The target was the IrrE N-terminal-like domain-containing protein from bacteria: MTTKSIISAALKLRREYGNIYNLIRDKGIILKYVDLDSSIRGLSVDNVIFINSSISSFEKEFVIAHEVGHYEFHDDSIRQFSKIEAFKGSREETQANLFATIFLQAKYKDCDNNDEIQKIINYVWCNYLNFK

The starting antibody Fv, numbered sequentially along each chain: VH: QVQLVQSGAEVKKPGSSVKVSCKASGGSFSRSTFHWVRQAPGQGLEYLGYIFPLVDFTNYNEKFKGRVTITADKSTSTAYMELSSLRSEDTAVYYCARHDLLSSSGSLEYWGQGTMVTVSS VL: DVVMTQSPLSLPVTLGQPASISCRSSQSVLRNGRTIYLYWFQQRPGQSPRRLIYKGSNRDSGVPDRFSGSGSGTDFTLKISRVEAEDVGVYYCMQGVQGIRTFGQGTKLEIK

A model of the two together, with the target as the first chain:
């Protein structure tokens, strides 16, 4: 998958479904909130997205969209959205972050260094969307 | 080497319950899904459901929901299927099968030897 | 539920001749228009099922190249280019696009 193809797909899905919850409902994706190790934000298996119950409501939509990125572009293998080394991930983790950023229309922000999701969004902008 | 070894044959009376075990070796037990499939004599394959031991998540075929319980014991690498309120039409060979989630090959790569469950008065 | 329908249900074949088994799904077994969640299994007499083909067309390790899978969307075919005596058994298609798997009725392959 290329950067351009992921951006194009995310924009198309955004136009078609409007929000992430409509998308998961219409695609038959099941959301479950579970206790996971505190270093893990979420994971996906089969048609099920597991979200760590410790995730704040602010981060929740991004984590869900990240796992939807795996559903759309990455098959069958278990993947973890880890809090450890927040910007170091596999190519597939980075692609899921790009998908989530574009689908949610998340913006670059000058923000507190402690907001790990916003750091991920800013990284996507700087490295894939030609910003700053 | 991945291997699935099931418990032995059982003869049960109608109305009782049966619990079949499936001991897994090789691979990562918690990062696999364990599936249960049955086959009545002379009939095709019928899917019951699965468990994902890492988060103790189960998904059941609606036909058996309420009668089937699938569990896993990570400490012994063993999955279990319990079927309650047995009827004669539950007579079948019960198979466990495994999907290794660290692989992208898909579903039901490895199968146990089967466990015959006979329900008769 | 996704209903899987196989044809034929009984398939007598002469040794060395080709065989073809059809599987049709009531809904698409593609995820997002690209990944095929269609699988083929072989069950020899008295044995557990064995996976032959995963994701539409990929042979498992140890499966002879005379077996091939093809198809798209809702229509799939398992072909055996030259049937051998060891190929006797029942063949099942299965969908895995949803959480609950469903099997076709099975196709019994026999040597004439």
């Amino acid at each position: 998958m290329t950067t351009k193809s992921i951006i194009s797909a995310a924009l198309k899905l955004r136009r078609e479904y409007g929000n992430i919850y409509n998308l998961i409902r219409d695609k038959g994706i099941i959301l479950k909130y579970v206790d996971l190790d505190s270093s893990i934000r979420g994971l996906s298996v089969d048609n099920v997205i597991f979200i760590n119950s410790s995730i704040s409501s602010f981060e929740k939509e991004f984590v869900i969209a990240h796992e939807v990125g795996h559903y759309e572009f990455h098959d069958d293998s278990i993947r973890q959205f880890s809090k450890i080394e927040a910007f170091k991930g596999s190519r597939e983790e980075t692609q899921a972050n790009l998908f989530a950023t574009i689908f949610l229309q998340a913006k670059y922000k000058d923000c507190d260094n402690n907001d790990e999701i916003q750091k991920i969004i800013n990284y996507v902008w700087c490295n894939y969307l030609n910003f700053k | 080497q991945v291997q699935l070894v099931q418990s032995g044959a059982e003869v049960k009376k109608p109305g009782s319950s049966v619990k079949v075990s499936c001991k897994a070796s090789g691979g990562s037990f918690s990062r696999s899904t364990f599936h249960w499939v049955r086959q009545a004599p002379g009939q095709g394959l019928e899917y019951l459901g699965y468990i994902f031991p890492l988060v103790d998540f189960t998904n059941y075929n609606e036909k058996f929901k309420g009668r089937v319980t699938i569990t896993a014991d990570k400490s012994t690498s063993t999955a279990y299927m319990e079927l309650s309120s047995l009827r004669s039409e539950d007579t079948a060979v019960y198979y466990c099968a495994r999907h290794d989630l660290l692989s992208s090959s898909g579903s039901l790569e490895y199968w146990g030897q089967g466990t015959m469950v006979t329900v008769s008065s | 539920d996704v209903v899987m329908t196989q044809s034929p249900l009984s398939l007598p074949v002469t040794l060395g001749q080709p065989a073809s088994i059809s599987c049709r799904s009531s809904q698409s077994v593609l995820r997002n228009g690209r990944t095929i969640y269609l699988y083929w299994f072989q069950q020899r007499p008295g044995q557990s099922p064995r996976r032959l083909i995963y994701k539409g067309s990929n042979r498992d390790s140890g499966v002879p190249d005379r077996f091939s899978g093809s198809g798209s969307g809702t229509d799939f075919t398992l072909k055996i280019s030259r049937v051998e005596a060891e190929d006797v058994g029942v063949y099942y298609c299965m969908q895995g696009v949803q959480g609950i798997r469903t099997f076709g009725q099975g196709t019994k392959l026999e040597i004439k």

All structures and effects on binding were computed, not measured.

The first variant was light R31→G + Y37→F. Light R31 had rested against target Y71, and light Y37 against target D76. The pair was predicted to be neutral, so the starting design remained the incumbent. Neither new residue held a steady contact and several hydrogen bonds elsewhere disappeared, suggesting that these contacts counted for little at this stage.

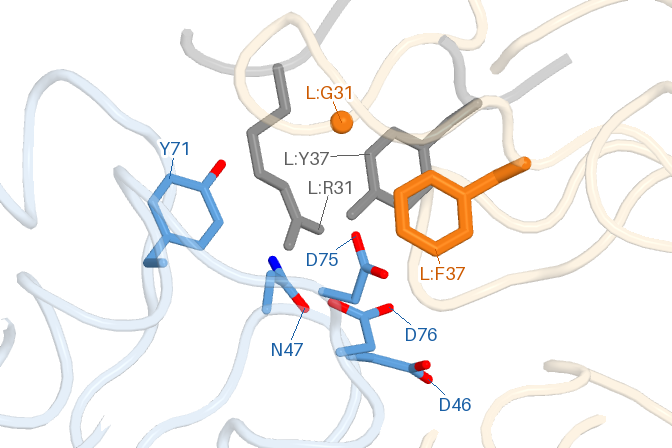
Light R31→G + Y37→F near target Y71 and D76, with old side chains gray, new ones orange and target residues blue. Dashes in these pictures mark polar contacts in a single prediction; a bond that most other predictions lack is treated as absent in the text.

Light R31→W + Y37→R replaced the same neighbors of target Y71 and D76. Predicted binding was essentially unchanged. The tryptophan met target D46 and Y71, and the arginine formed a salt bridge with D76, but light N32 let go of target K27 and E72, perhaps cancelling any benefit.

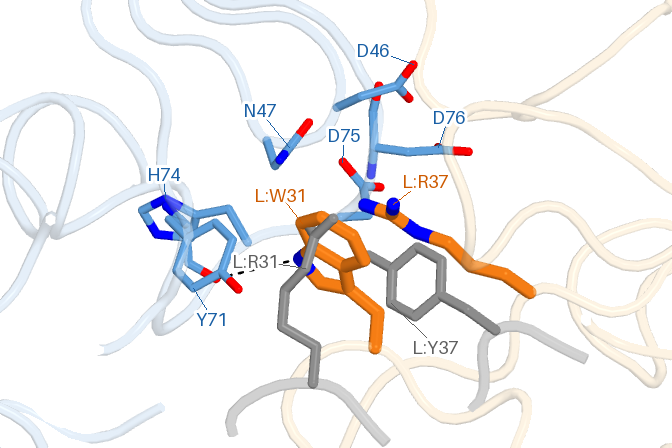
Light R31→W + Y37→R with target D46, Y71 and D76.

In heavy T33→Y + S103→N, the original residues had only grazed target V45 and S77, respectively. This variant was predicted to bind more weakly. Both new residues engaged those partners, but the pose shifted, pulling heavy F52 off target F50 and heavy L101 off target V45 and I78. The added bulk may have displaced more useful hydrophobic packing.

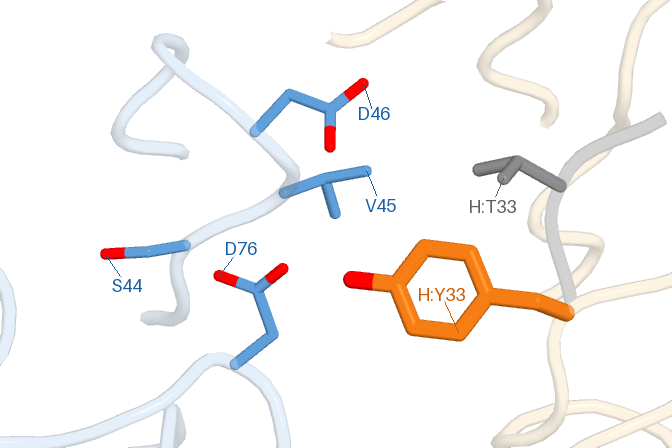
Heavy T33→Y beside target S44, V45 and D46.

Light N32→R removed an asparagine that hydrogen-bonded to target K27, E72 and the Y71 backbone. The predicted effect was negligible. Arginine paired with target E72 but also approached the positive K12 and K27, so attraction and repulsion plausibly balanced.

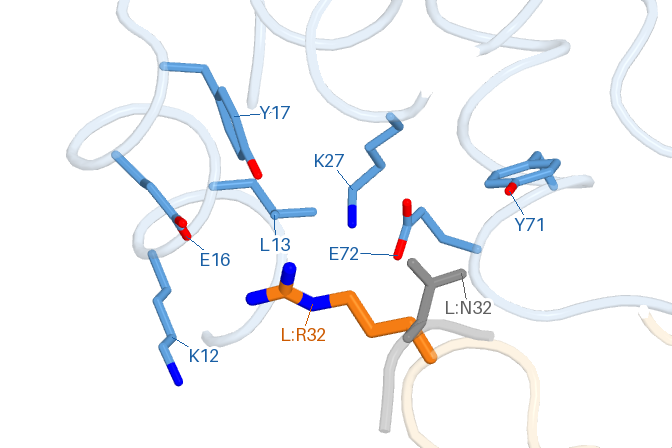
Light N32→R among target K12, K27 and E72.

Heavy R31→Y + F57→I changed an arginine hydrogen-bonded to target Q80 and a phenylalanine lying against target K32, V48 and F50. The result was a large predicted loss. No reliable pose emerged, so contacts could not explain it, though isoleucine may have covered that strand surface less well than a flat ring.

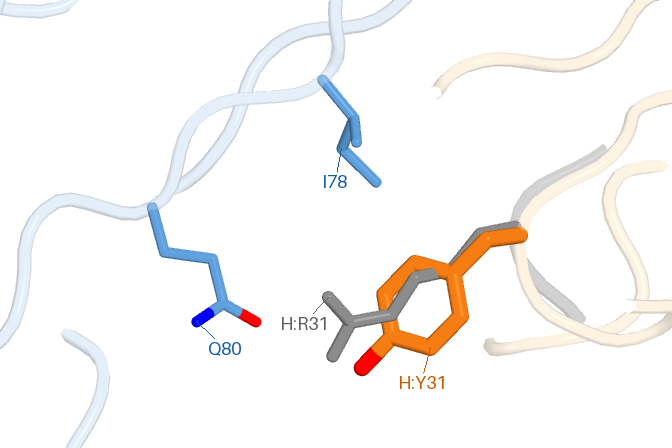
Heavy R31→Y laid onto the incumbent's pose, near target I78 and Q80.

Next came light R34→S + Y37→F. The arginine had bonded to the backbone of target E72 and F73, while the tyrosine touched D76. The combination was computed to be neutral. Phenylalanine kept the contact with target D76, whereas serine found no steady partner, implying that light R34 was dispensable here.

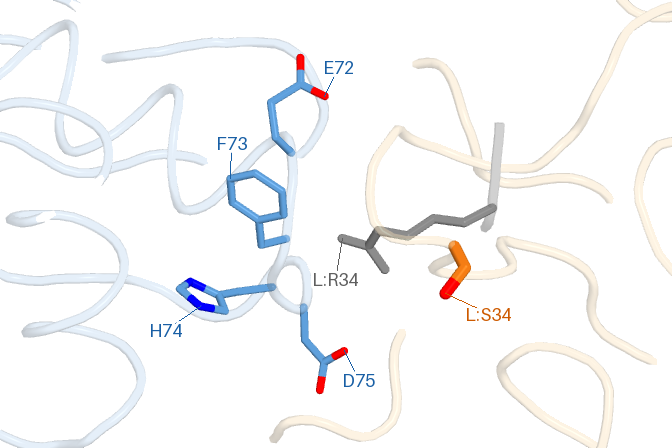
Light R34→S alongside target E72 through D75.

Heavy L54→F + light Y37→W enlarged a leucine that only brushed target L43 and I78, along with the tyrosine on target D76. The variant was predicted to bind more tightly and became the incumbent. Heavy F54 settled against target L43, light W37 stayed on target D76, and heavy H99 gained a hydrogen bond to that aspartate. Larger rings probably filled the interface better, although neither mutation was tested alone.

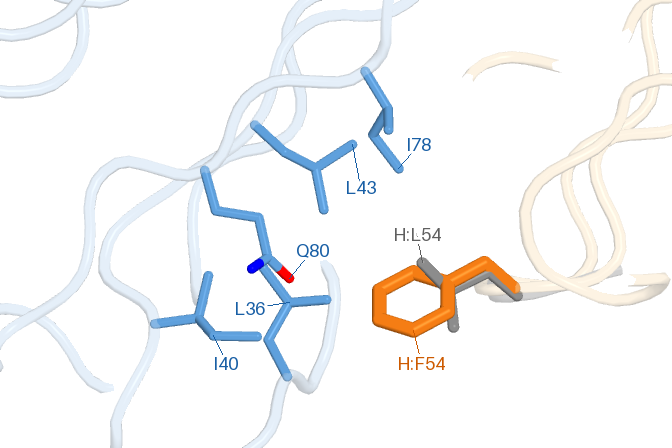
Heavy L54→F with target L36, I40, L43 and I78.

Heavy S104→P altered a serine that touched target D75 and hydrogen-bonded through its backbone to S77. It made little predicted difference and was not kept. Proline, which has no backbone amide hydrogen to donate, only skimmed that loop, and heavy H99 lost its bond to target D76. Apparently neither bond was essential.

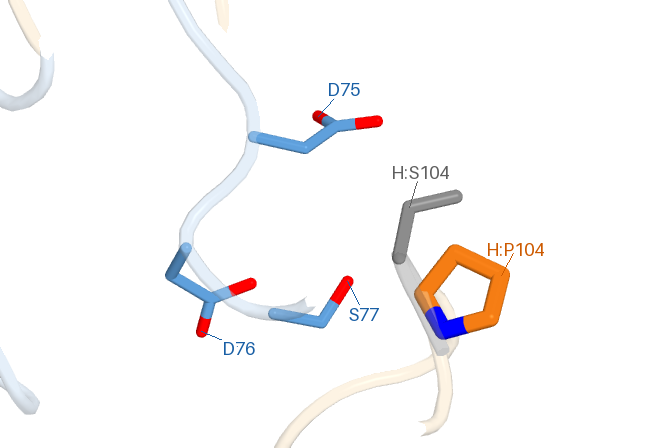
Heavy S104→P beside target D75, D76 and S77.

Heavy L101→I + light R101→G involved both CDR3 loops. The leucine had nestled against target V45 and I78, pairing backbones with I78, and the arginine had formed a salt bridge with target D46. The predicted effect was strongly negative. Neither replacement maintained contact, and the pose moved. Branching nearer the backbone, loss of the charge pair, or both could have been responsible.

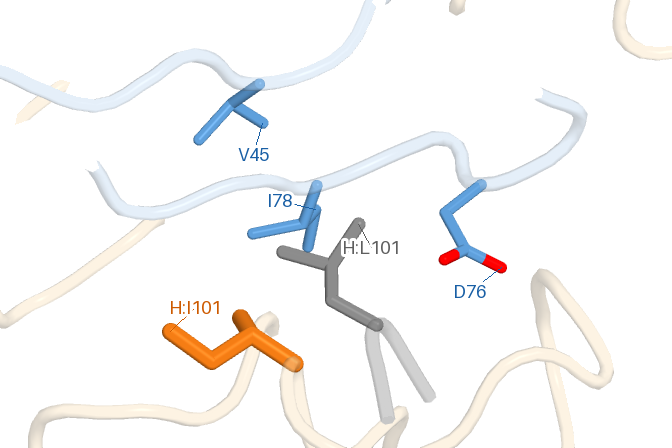
Heavy L101→I near target V45, D76 and I78.

With heavy Y50→R + F54→I, the outgoing residues were a tyrosine that touched and hydrogen-bonded to target D46 and the phenylalanine on target L43. This was computed to be highly unfavorable. Arginine made a salt bridge with target D46 and a hydrogen bond to N47, but isoleucine scarcely reached L43. The new polar contacts seemingly could not make up for losing one or both rings.

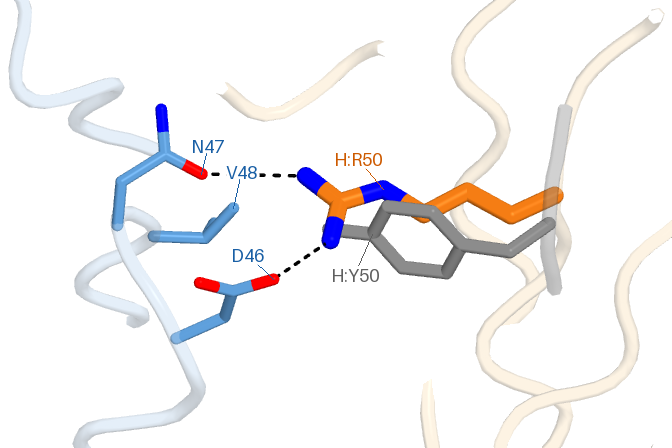
Heavy Y50→R with target D46, N47 and V48.

The next variant was heavy R31→Y + light N32→S. In the incumbent, the arginine lay against target I78, and the asparagine touched target E72 and bonded to its backbone. A predicted gain followed, and both mutations were carried forward. Tyrosine kept the I78 contact. Serine tucked against target E72 and F73, bonding to E72 through both backbone and side chain, while light R31 picked up target E72 and the Y71 backbone. The smaller residue may have let CDR-L1 sit closer, though its share was not isolated. Tolerance of heavy Y31 here also cast suspicion on heavy F57→I for the earlier loss.

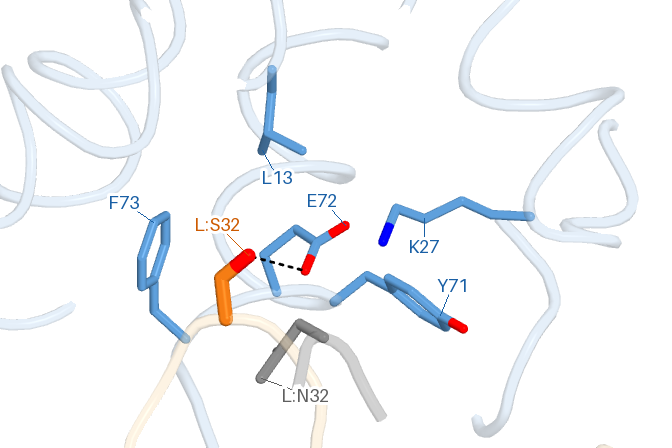
Light N32→S near target Y71, E72 and F73.

Heavy T58→S + light S32→N changed a threonine with no steady target contact and the serine on target E72 and F73. The pair was predicted to be deleterious. Heavy S58 remained uninvolved. Asparagine reached target K27 and the Y71 backbone, but light residues 32 and 33 no longer paired backbones with target E72, a likely source of the loss.

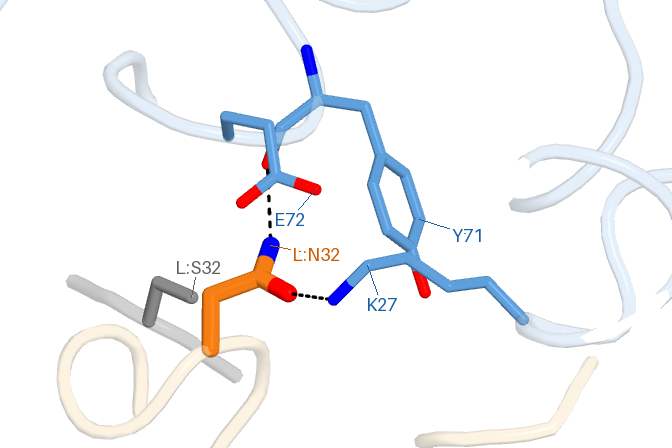
Light S32→N near target K27, Y71 and E72, with the incumbent laid onto the new pose.

Light V29→L + S32→N combined the same reversion with a mutation at a valine that lacked a steady partner. Binding was again predicted to be weaker. Leucine added no contact, and although asparagine touched target F73 and bonded to the E72 backbone, the backbone-to-backbone pairing vanished. Two such losses pointed toward serine mattering, without proving it.

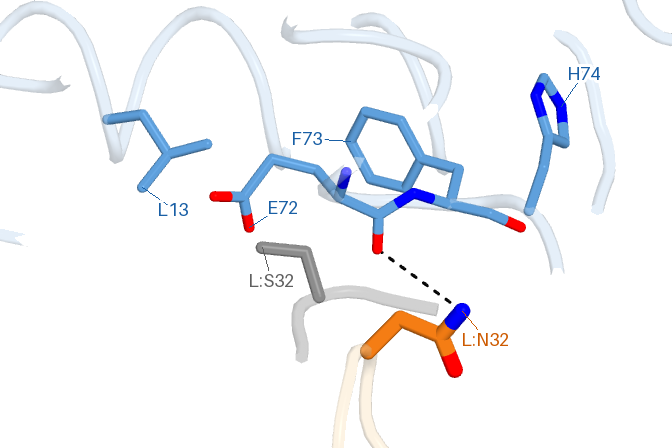
Light S32→N beside target E72, F73 and H74.

Heavy V55→S + light R31→L replaced a valine resting on target V34 and F50 and the arginine lying along target Y71 and E72. The variant was predicted to bind far more weakly. It could not be placed with confidence, leaving the cause uncertain. Serine would suit the hydrophobic patch poorly, and a leucine side chain could not hydrogen-bond to the target Y71 backbone.

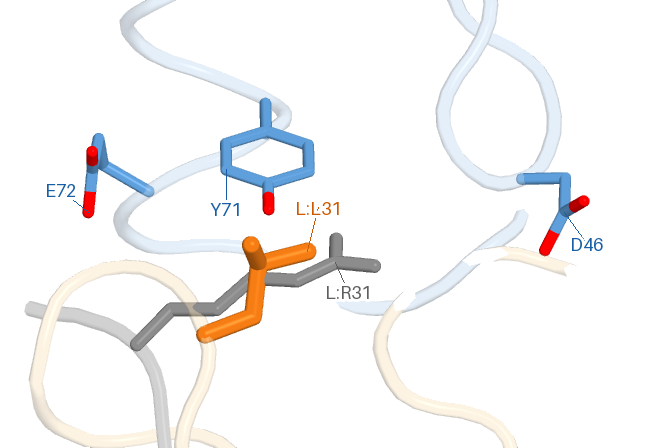
Light R31→L laid onto the incumbent's pose, with target D46, Y71 and E72.

Light R31→K alone exchanged that arginine on target Y71 and E72 for another positive residue. The predicted loss was large. Lysine retained the same contacts, and only the backbone pairing of light S32 with target E72 disappeared, which hardly explained the magnitude. Since glycine and tryptophan had been tolerated earlier, arginine may have become important only as the surrounding interface changed.

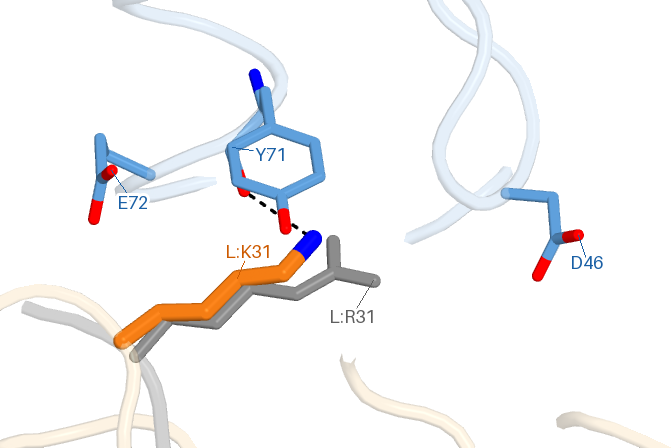
Light R31→K with target D46, Y71 and E72.

Light G96→S added a side chain to a CDR-L3 glycine in marginal contact with target D46. The mutation was predicted to be beneficial and was kept. Serine likewise only grazed target D46, so contacts did not explain the gain; it may have steadied the loop.

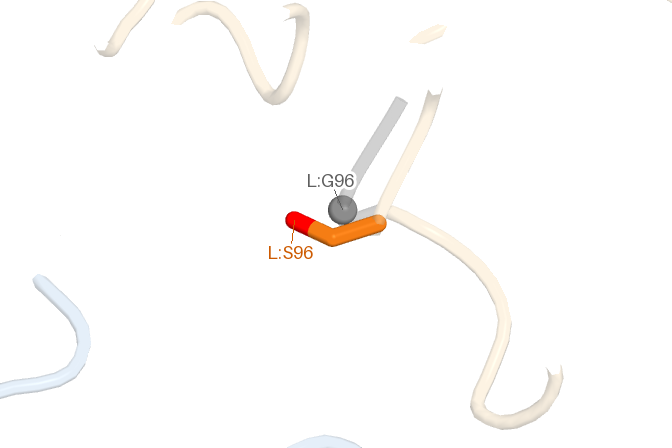
Light G96→S, with no target residue close enough to be drawn.

That variant was the best overall, with a confidently modelled interface and a large predicted gain over the start. It carried heavy R31→Y + L54→F and light N32→S + Y37→W + G96→S: VH: QVQLVQSGAEVKKPGSSVKVSCKASGGSFSYSTFHWVRQAPGQGLEYLGYIFPFVDFTNYNEKFKGRVTITADKSTSTAYMELSSLRSEDTAVYYCARHDLLSSSGSLEYWGQGTMVTVSS VL: DVVMTQSPLSLPVTLGQPASISCRSSQSVLRSGRTIWLYWFQQRPGQSPRRLIYKGSNRDSGVPDRFSGSGSGTDFTLKISRVEAEDVGVYYCMQSVQGIRTFGQGTKLEIK

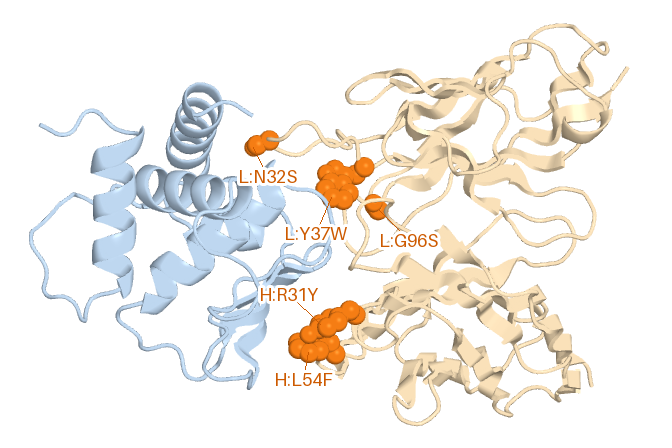
The final complex, with the target pale blue, the binder pale orange and mutated side chains as orange spheres.

Taken together, the predictions favored a binder that covered the target's hydrophobic strand surface and complemented its acidic residues. Heavy F52, F54, V55 and F57 supplied nonpolar, mostly aromatic cover for target I30, L43, V45, V48 and F50, while heavy L101 and Y31 met target I78. Heavy Y50 and light R101 gave target D46 a hydrogen bond and a countercharge, and light W37 and K55 offered a broad ring and a positive charge to target D75 and D76. At the helix end formed by target Y71 to F73, the preferred arrangement was light R31 followed by the small S32 and G33, whose backbones paired with target E72. Serine was also favored over glycine at light 96.

The predictions argued against lysine at light 31 in that arrangement. Less certainly, because the mutations came in pairs, they disfavored asparagine at light 32, extra bulk at heavy 33 and 103, loss of the rings at heavy 50, 54 and 57, serine at heavy 55, isoleucine at heavy 101 and glycine at light 101. An added salt bridge was no guarantee of tighter predicted binding; close fit appeared to matter more.